The target is 2-amino-4-hydroxy-6-hydroxymethyldihydropteridine diphosphokinase, a bacterial enzyme.

Target sequence: MRIMRETMRGWLIWAILSETRLSGNSAMLVHFGLGSNLGDRHALLQNARTALAKQLVEFRESPIYESTPLLGMDQPSYFNQVVCGTTTLEPLALLRLCQTLEEQAGRVRAEHWGARTLDIDVLSYGAQVLSLPELTVPHPELPNRAFVLLPFKHLTPDWVHPGTGQMLDELWAQWQACTAEPQPTQVSE

Starting binder sequence: SLELVRRESRSLSNDELNGVIDEVEDLIEEAGGGPAGELMEAVLAELRAELRRRPPSARSGYRPGYANSMYLRQWRDALRALYEQALAEAAQ

Computed backbone of the complex, before any changes:
Amino acid sequence: MRIMRETMRGWLIWAILSETRLSGNSAMLVHFGLGSNLGDRHALLQNARTALAKQLVEFRESPIYESTPLLGMDQPSYFNQVVCGTTTLEPLALLRLCQTLEEQAGRVRAEHWGARTLDIDVLSYGAQVLSLPELTVPHPELPNRAFVLLPFKHLTPDWVHPGTGQMLDELWAQWQACTAEPQPTQVSE
Amino acid sequence: SLELVRRESRSLSNDELNGVIDEVEDLIEEAGGGPAGELMEAVLAELRAELRRRPPSARSGYRPGYANSMYLRQWRDALRALYEQALAEAAQ
């Protein structure tokens, strides 16, 4: 019974992906960046992962990385993580999902300096390069921030930037050669 | 400290640096003077010095699409904390 049920779930996922391709919709591998520095940071990231996993097939997550506070301020450090999976949602629908999850976690987007407990960013959308008013994909900070690069490398080390053709190892080497930032540390496995 | 602002601002992209400058200008206006305002003016001077070190193309101005920068959000949080610390110290 357990083996047959797991086989039926595998067939269901395969059937959904096959039907999507047959209908002209494509399943896209997507990556999200998660960040938190206020409140229960582990719980906020876990809630975000749980919600995103409901929308993605073959969900995977990186380790969490910790960055020291900027300017030596006495404030909580940032936790950063990357997650990925496949979806048939359009890029702007993914953006709206991120915004909804941020608002549910207590972010107030409309306020000048609103409290921020959770940030969720779309990092990639298949091999597409998008320059929309609300959304740039791949995310412009992906090549330039260790707190994005390190967790991204853990998930998809063979990823190639669709706009530039650069591999993650090349982006990482560029960061190491030019960095003025401290490298983030891995918090947990 | 102003040394940390100088050192860490080098990691900002051009759009992020312009965004941070705008944020500090807003904090200066909010302060309306006093020690917190003076600190933010010193911070602004360091950020403008960094902008001047960059090629002229870096001065193209802030673009709203980069308001979603993860690092810019981290800088905004740190600048607000620095400003509020200065207000609290002035009130003692």

Every structure and binding outcome here was computed, and none was measured.

The first variant, M70A, shortened a methionine in the binder's fourth helix that lay against the target's Asp121, His139, Glu141, Phe147 and Val148. Versus the parent, it was predicted to bind about equally well. Alanine kept the backbone hydrogen bond to target Glu141 and the contact with Phe147, so the long side chain apparently added little in this pose. The starting design remained the parent.

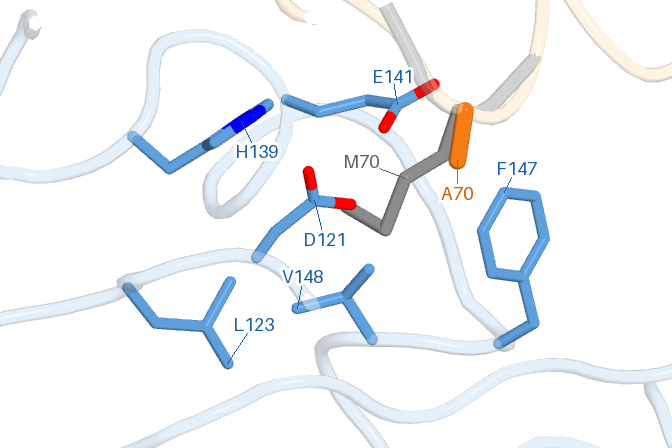
M70A near target Asp121, Glu141 and Phe147, with the old side chain gray, the new one orange and target residues blue. Dashes in these pictures mark polar contacts in a single prediction; the text counts only contacts that most of the models share.

R63I, Y66R and A67V changed the loop before that helix. Of the three original residues, only Tyr66 had a steady contact, with target Pro140. Predicted recognition of the target was better, and this variant became the parent. Arg66 only grazed target Pro133, and Ile63 and Val67 made no lasting contacts. However, binder Asn68 gained a backbone hydrogen bond to target His139, and binder Tyr71 a hydrogen bond to Glu181. The benefit may have come from reseating the loop, though no single mutation could be credited.

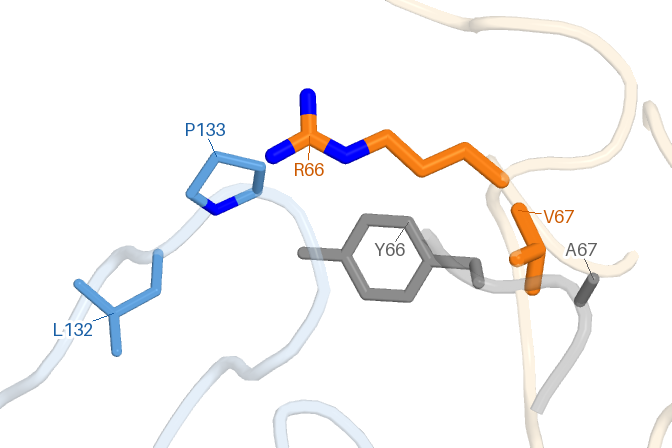
Y66R and A67V near target Leu132 and Pro133, with the old binder laid onto the new pose.

Next came S13K, Q74F and W75L. Binder Ser13 had brushed target Arg145, while in the fourth helix Gln74 met target Tyr78 and Phe147, and Trp75 covered Leu70 and Leu71. Given these mutations, the model expected greatly diminished binding. It found no reliable placement for the binder, so there were no contacts to explain the loss.

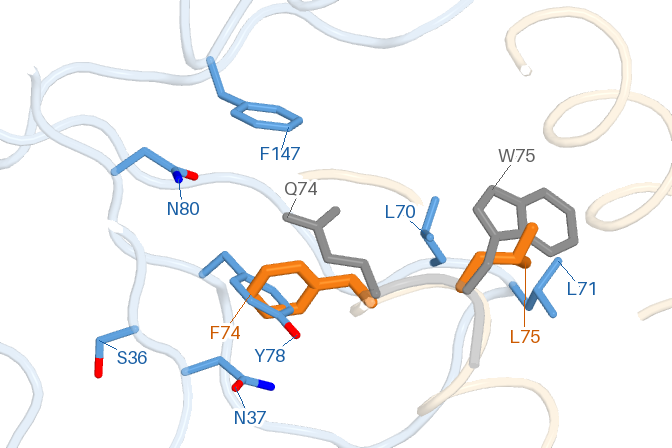
Q74F and W75L near target Leu70, Leu71, Tyr78 and Phe147, with the variant laid onto the parent's pose.

Q74R changed only the glutamine beside target Tyr78 and Phe147. Predicted binding was about the same as the parent's, and the mutation was not kept. Arginine still lay against Tyr78 but lost Phe147, suggesting that this position could accommodate another long polar side chain.

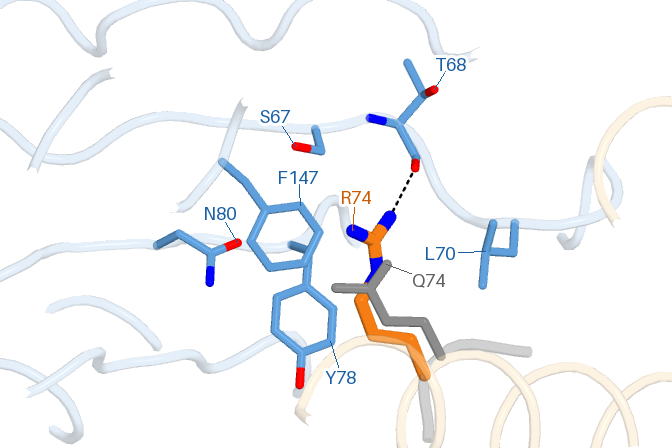
Q74R beside target Tyr78 and Phe147.

E8Y, M70R and A78I altered three contact points. Glu8, in the binder's first helix, hydrogen-bonded to the backbone of target Leu71. Binder Met70 now sat on target Gly33, Gly35 and Phe147, and Ala78 on Leu70 and Leu71. Modelled recognition was far poorer, and no dependable pose emerged. All three replacements were bulkier, so crowding was a possible cause.

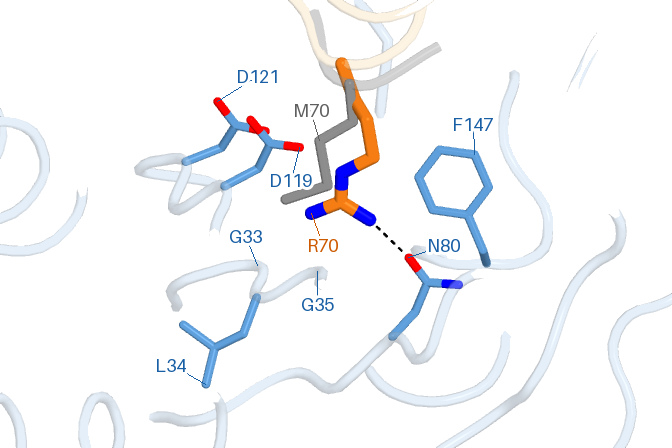
M70R near target Gly33, Gly35, Asp119 and Phe147.

L4D replaced a first-helix leucine that rested on target Leu71. With this mutation, the expected binding was diminished. Aspartate still reached Leu71, but a charged carboxylate was probably a poor substitute for a hydrocarbon against that greasy side chain.

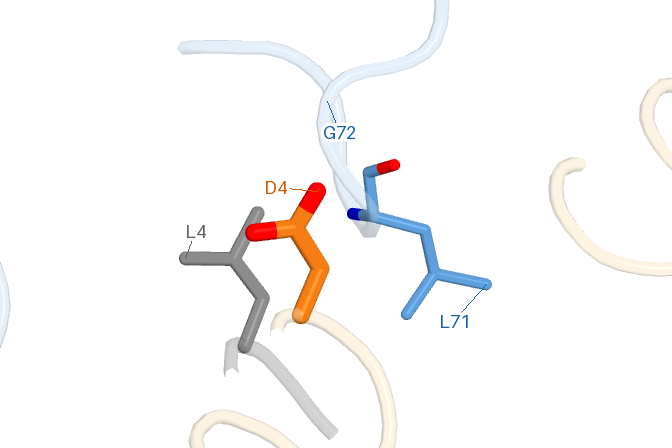
L4D beside target Leu71 and Gly72.

A81L enlarged a fourth-helix alanine that only skimmed target Met73 and Gln75. It was predicted to bind about as well as the parent and was not retained. Leucine packed against both residues, but binder Asp77 lost its hydrogen bond to target Tyr78, and binder Ala78 lost touch with Leu70. The gains and losses may have cancelled.

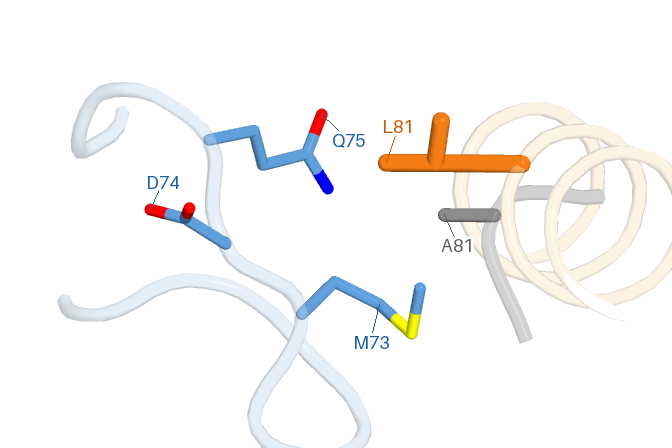
A81L beside target Met73 and Gln75.

E8I replaced the glutamate that both lay against target Leu71 and bonded to its backbone. Computed recognition was poorer. Isoleucine preserved the packing but could not supply the hydrogen bond, which suggested that hydrophobic contact alone was not enough here.

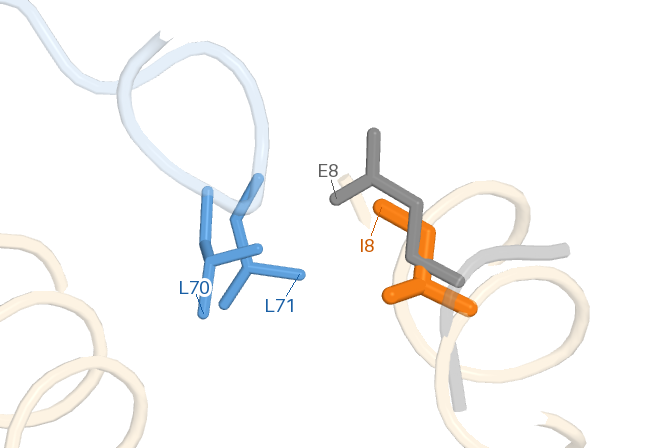
E8I next to target Leu70 and Leu71.

L27F, R73N and A81V came together. Leu27, in the binder's second helix, had no steady target contact, Arg73 formed a salt bridge with target Asp119, and Ala81 lightly touched Met73 and Gln75. The model expected improved binding, and all three were carried forward. Asn73 hydrogen-bonded to Asp119, Val81 packed on Met73, and binder Ser13 gained a hydrogen bond to target Glu141. Phe27 had no steady partner in this pose. A neutral residue at 73 may have suited a site where the target's Arg116 lay close to Asp119, but its contribution was not isolated.

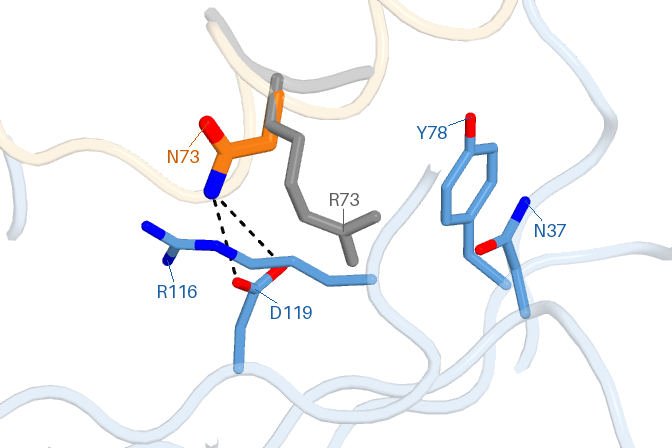
R73N near target Arg116 and Asp119.

L4V, E8D and Y71F each trimmed a side chain. Binder Leu4 and Glu8 had met target Leu71, and binder Tyr71 had rested on Leu70, Arg145 and Phe147. Versus the parent, the variant was predicted to bind far worse. Val4 and Asp8 kept their contacts, including the hydrogen bond. Phe71 left target Leu70 and added His139, Glu141 and Val148, while binder Asn68 lost its backbone bond to His139. These shifts did not clearly explain so large a drop.

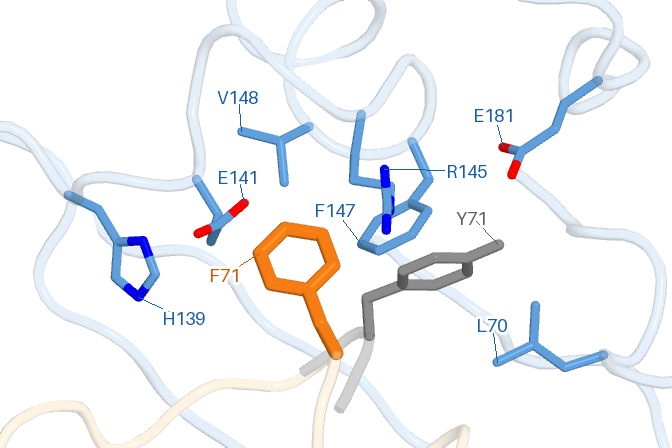
Y71F among target Leu70, His139, Arg145 and Phe147.

D77S shortened a fourth-helix aspartate in loose contact with target Asn37, Gln75, Tyr78 and Ala115. Predicted recognition was poorer. Serine formed hydrogen bonds to Asn37 and Gln75, so the contacts gave no obvious reason for the decline.

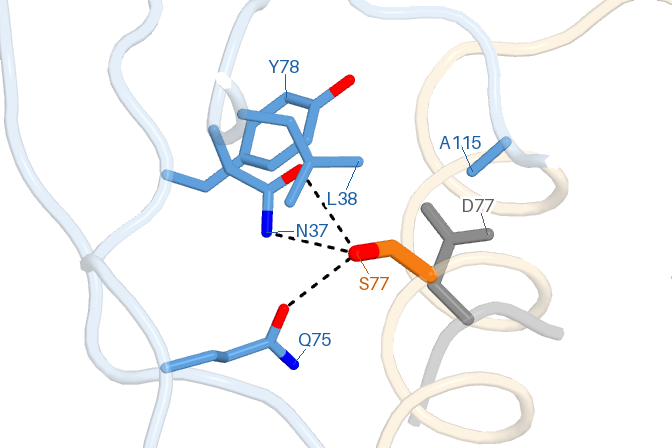
D77S near target Asn37, Gln75 and Tyr78.

N68F replaced a loop asparagine that hydrogen-bonded to target Asp121 and, through its backbone, to His139. Given this mutation, the model expected improved binding, and the variant became the parent. The ring settled among target Asp121, Leu123, His139, Glu141, Leu142, Arg145, Phe147 and Val148, while neighboring binder Ser69 took over hydrogen bonding to Asp121. Phenylalanine probably filled a partly hydrophobic pocket without leaving that aspartate short of a partner.

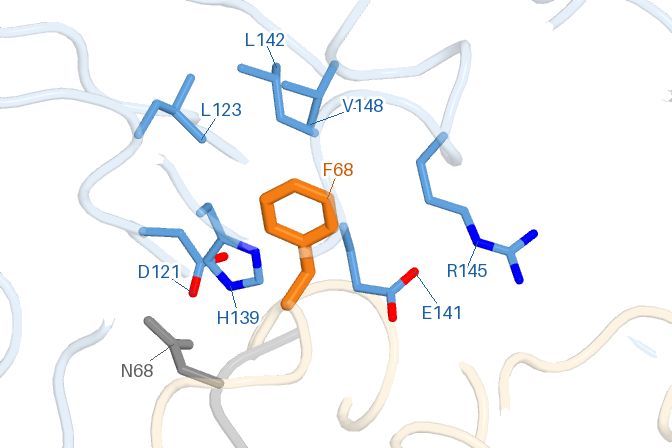
N68F among target Asp121, Leu123, Leu142 and Val148, with the old binder laid onto the new pose.

F27L, R66A and N73R restored two starting residues and shortened a third. By now, binder Phe27 lay on target Trp113 and Arg66 on Pro140, while Asn73 bonded to Asp119 and the backbone of Arg116. The variant was predicted to bind far worse than the parent. The pose shifted, and neither Leu27 nor Ala66 held a steady contact. Arg73 formed salt bridges with target Asp119 and Asp121, but these apparently could not offset the lost packing and backbone bond.

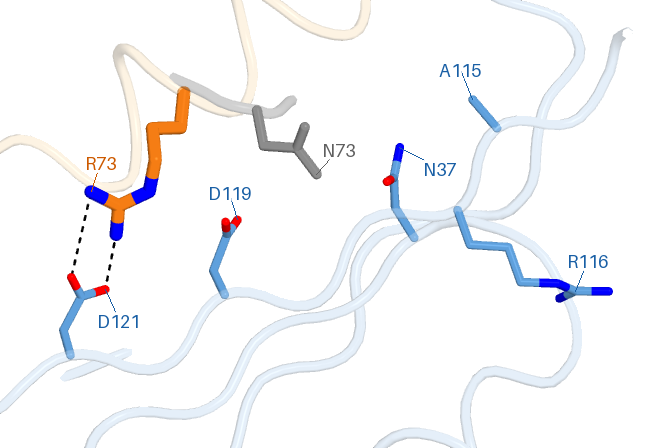
N73R near target Arg116, Asp119 and Asp121.

E8K reversed the charge of the residue bonded to the backbone of target Leu71. Modelled recognition was far poorer. Lysine packed on target Leu70 and Leu71 and formed a salt bridge with Glu181, but it lost the backbone bond and approached the positive Arg145. Binder Val5 also came away from Leu71. As with isoleucine, the missing bond was a likely contributor.

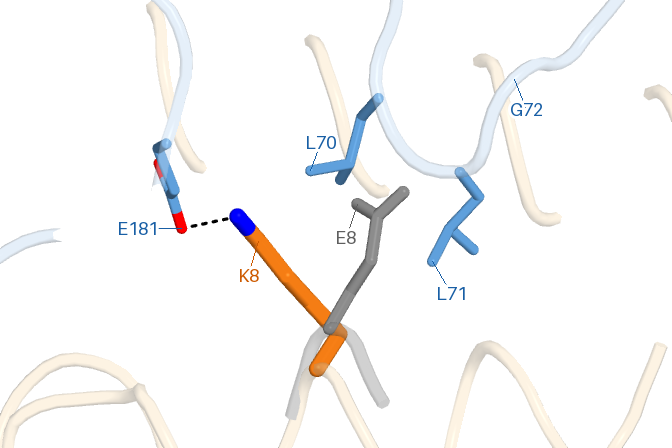
E8K near target Leu70, Leu71 and Glu181.

E30D, R66Q and M70D followed. Binder Glu30 had touched target His112 and Trp113, and Arg66 had touched Pro140. Binder Met70 lay along target Gly33, Leu34 and Gly35, and against Asp119, Asp121 and Phe147. The expected binding was greatly diminished. Asp30 lost its contacts, and Gln66 traded Pro140 for a hydrogen bond to Thr136. Asp70 bonded to target Asn80 but sat near Asp119, making charge repulsion one plausible cause.

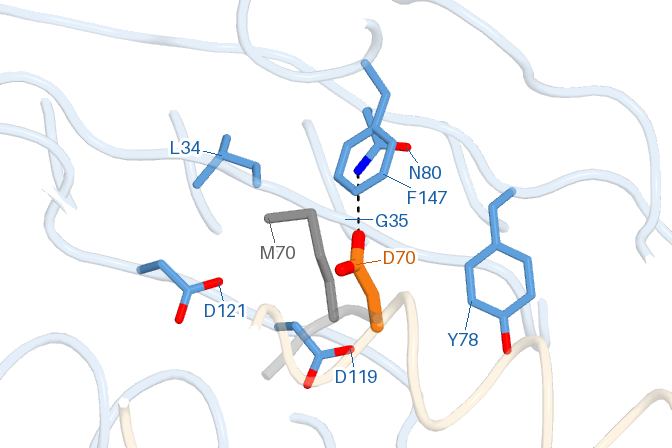
M70D near target Asn80, Asp119 and Asp121.

E8T put a short polar residue in place of the glutamate that bonded to target Leu71. Versus the parent, it was predicted to bind far worse. Threonine still touched Leu71 but made no bond to its backbone, and farther away binder Asp77 lost its contacts with target Leu38 and Gln75. Being polar was apparently not sufficient at position 8.

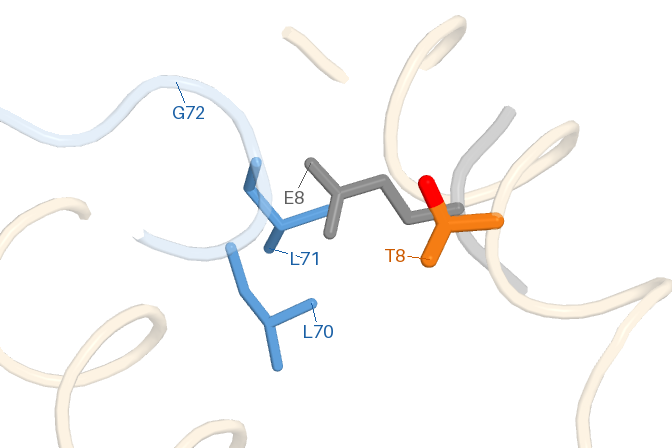
E8T beside target Leu70, Leu71 and Gly72.

In the parent, the sites of D26E, G65S and R66D made modest contacts. Binder Asp26 grazed target Trp113, Gly65 skimmed Glu134, Leu135, Thr136, His139 and Pro140, and Arg66 packed on Pro140. In this variant, predicted recognition was far poorer. Glu26 made no steady contact, yet Ser65 gained hydrogen bonds to target Glu134 and His139, and Asp66 to Thr136. The contacts did not account for the loss, though replacing a flexible glycine may have strained the loop.

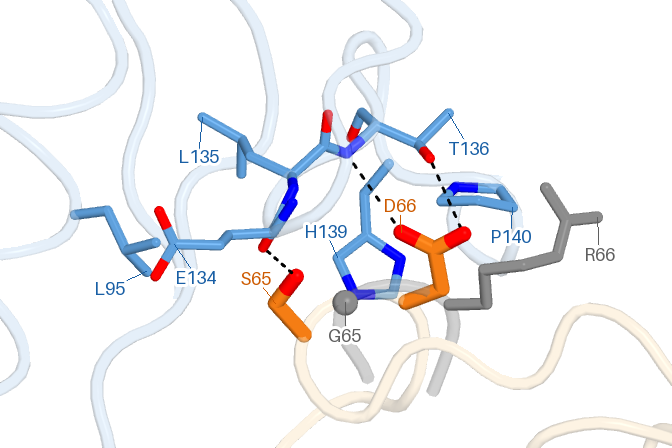
G65S and R66D near target Glu134, Thr136, His139 and Pro140.

F27M, A31M and Y71W changed two regions. Binder Phe27 had rested on target Trp113, Ala31 had no steady partner, and Tyr71 met target Leu70, Arg145 and Phe147. The model expected greatly diminished binding. Both methionines touched Trp113, but Trp71 lost Leu70, and binder Glu8 lost its bond to target Leu71 and approached the negative Glu181. The larger ring may have disturbed this patch, although it was not tested alone.

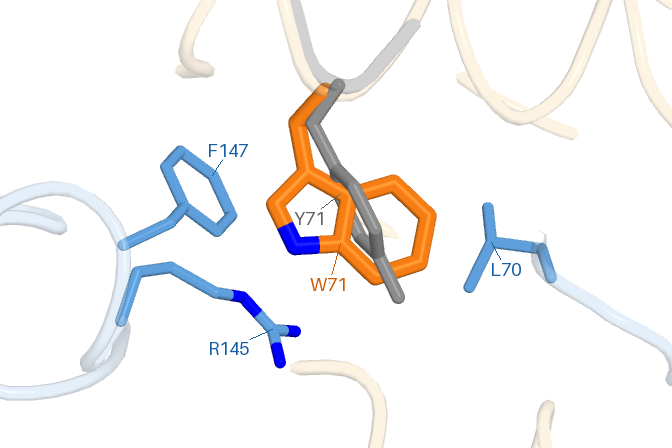
Y71W near target Leu70, Arg145 and Phe147.

The best design overall was the N68F variant, which carried L27F, R63I, Y66R, A67V, N68F, R73N and A81V. It had a confidently modelled interface and was predicted to bind far better than the start.

Final binder sequence: SLELVRRESRSLSNDELNGVIDEVEDFIEEAGGGPAGELMEAVLAELRAELRRRPPSARSGYIPGRVFSMYLNQWRDALRVLYEQALAEAAQ

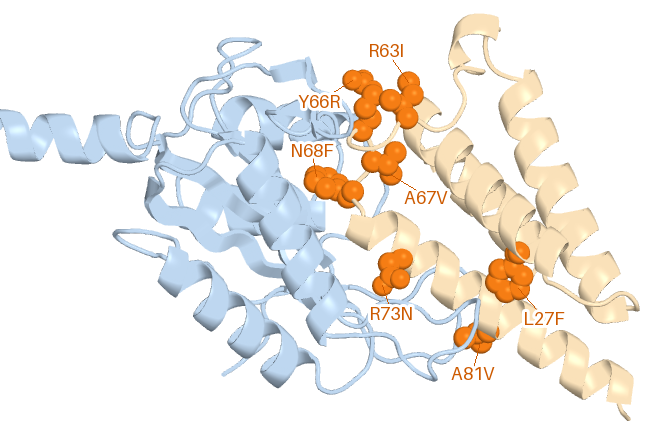
The final complex, with the target pale blue, the binder pale orange and side chains that differ from the start as orange spheres.

For this target, the predictions favored an aromatic ring at binder position 68, in the pocket lined by target Leu123, Leu142, Phe147 and Val148, with binder Ser69 bonding to target Asp121. They also favored hydrophobic cover for target Leu70 and Leu71, provided by binder Leu4, Val5, Tyr71, Trp75 and Ala78. Binder Glu8 anchored that patch through the target's backbone, and every variant that replaced it fared worse. Aspartate was preferred to serine at binder position 77. Support for binder Phe27 on target Trp113, Arg66 on Pro140, Asn73 on Asp119 and Val81 on Met73 was less direct, since these arrived in groups.

The predictions argued against aspartate at binder position 4 and, more tentatively, against charge at 70 or a different ring at 71. They also gave no reason to chase polar contacts for their own sake, since several variants gained hydrogen bonds or salt bridges and were still expected to bind less well.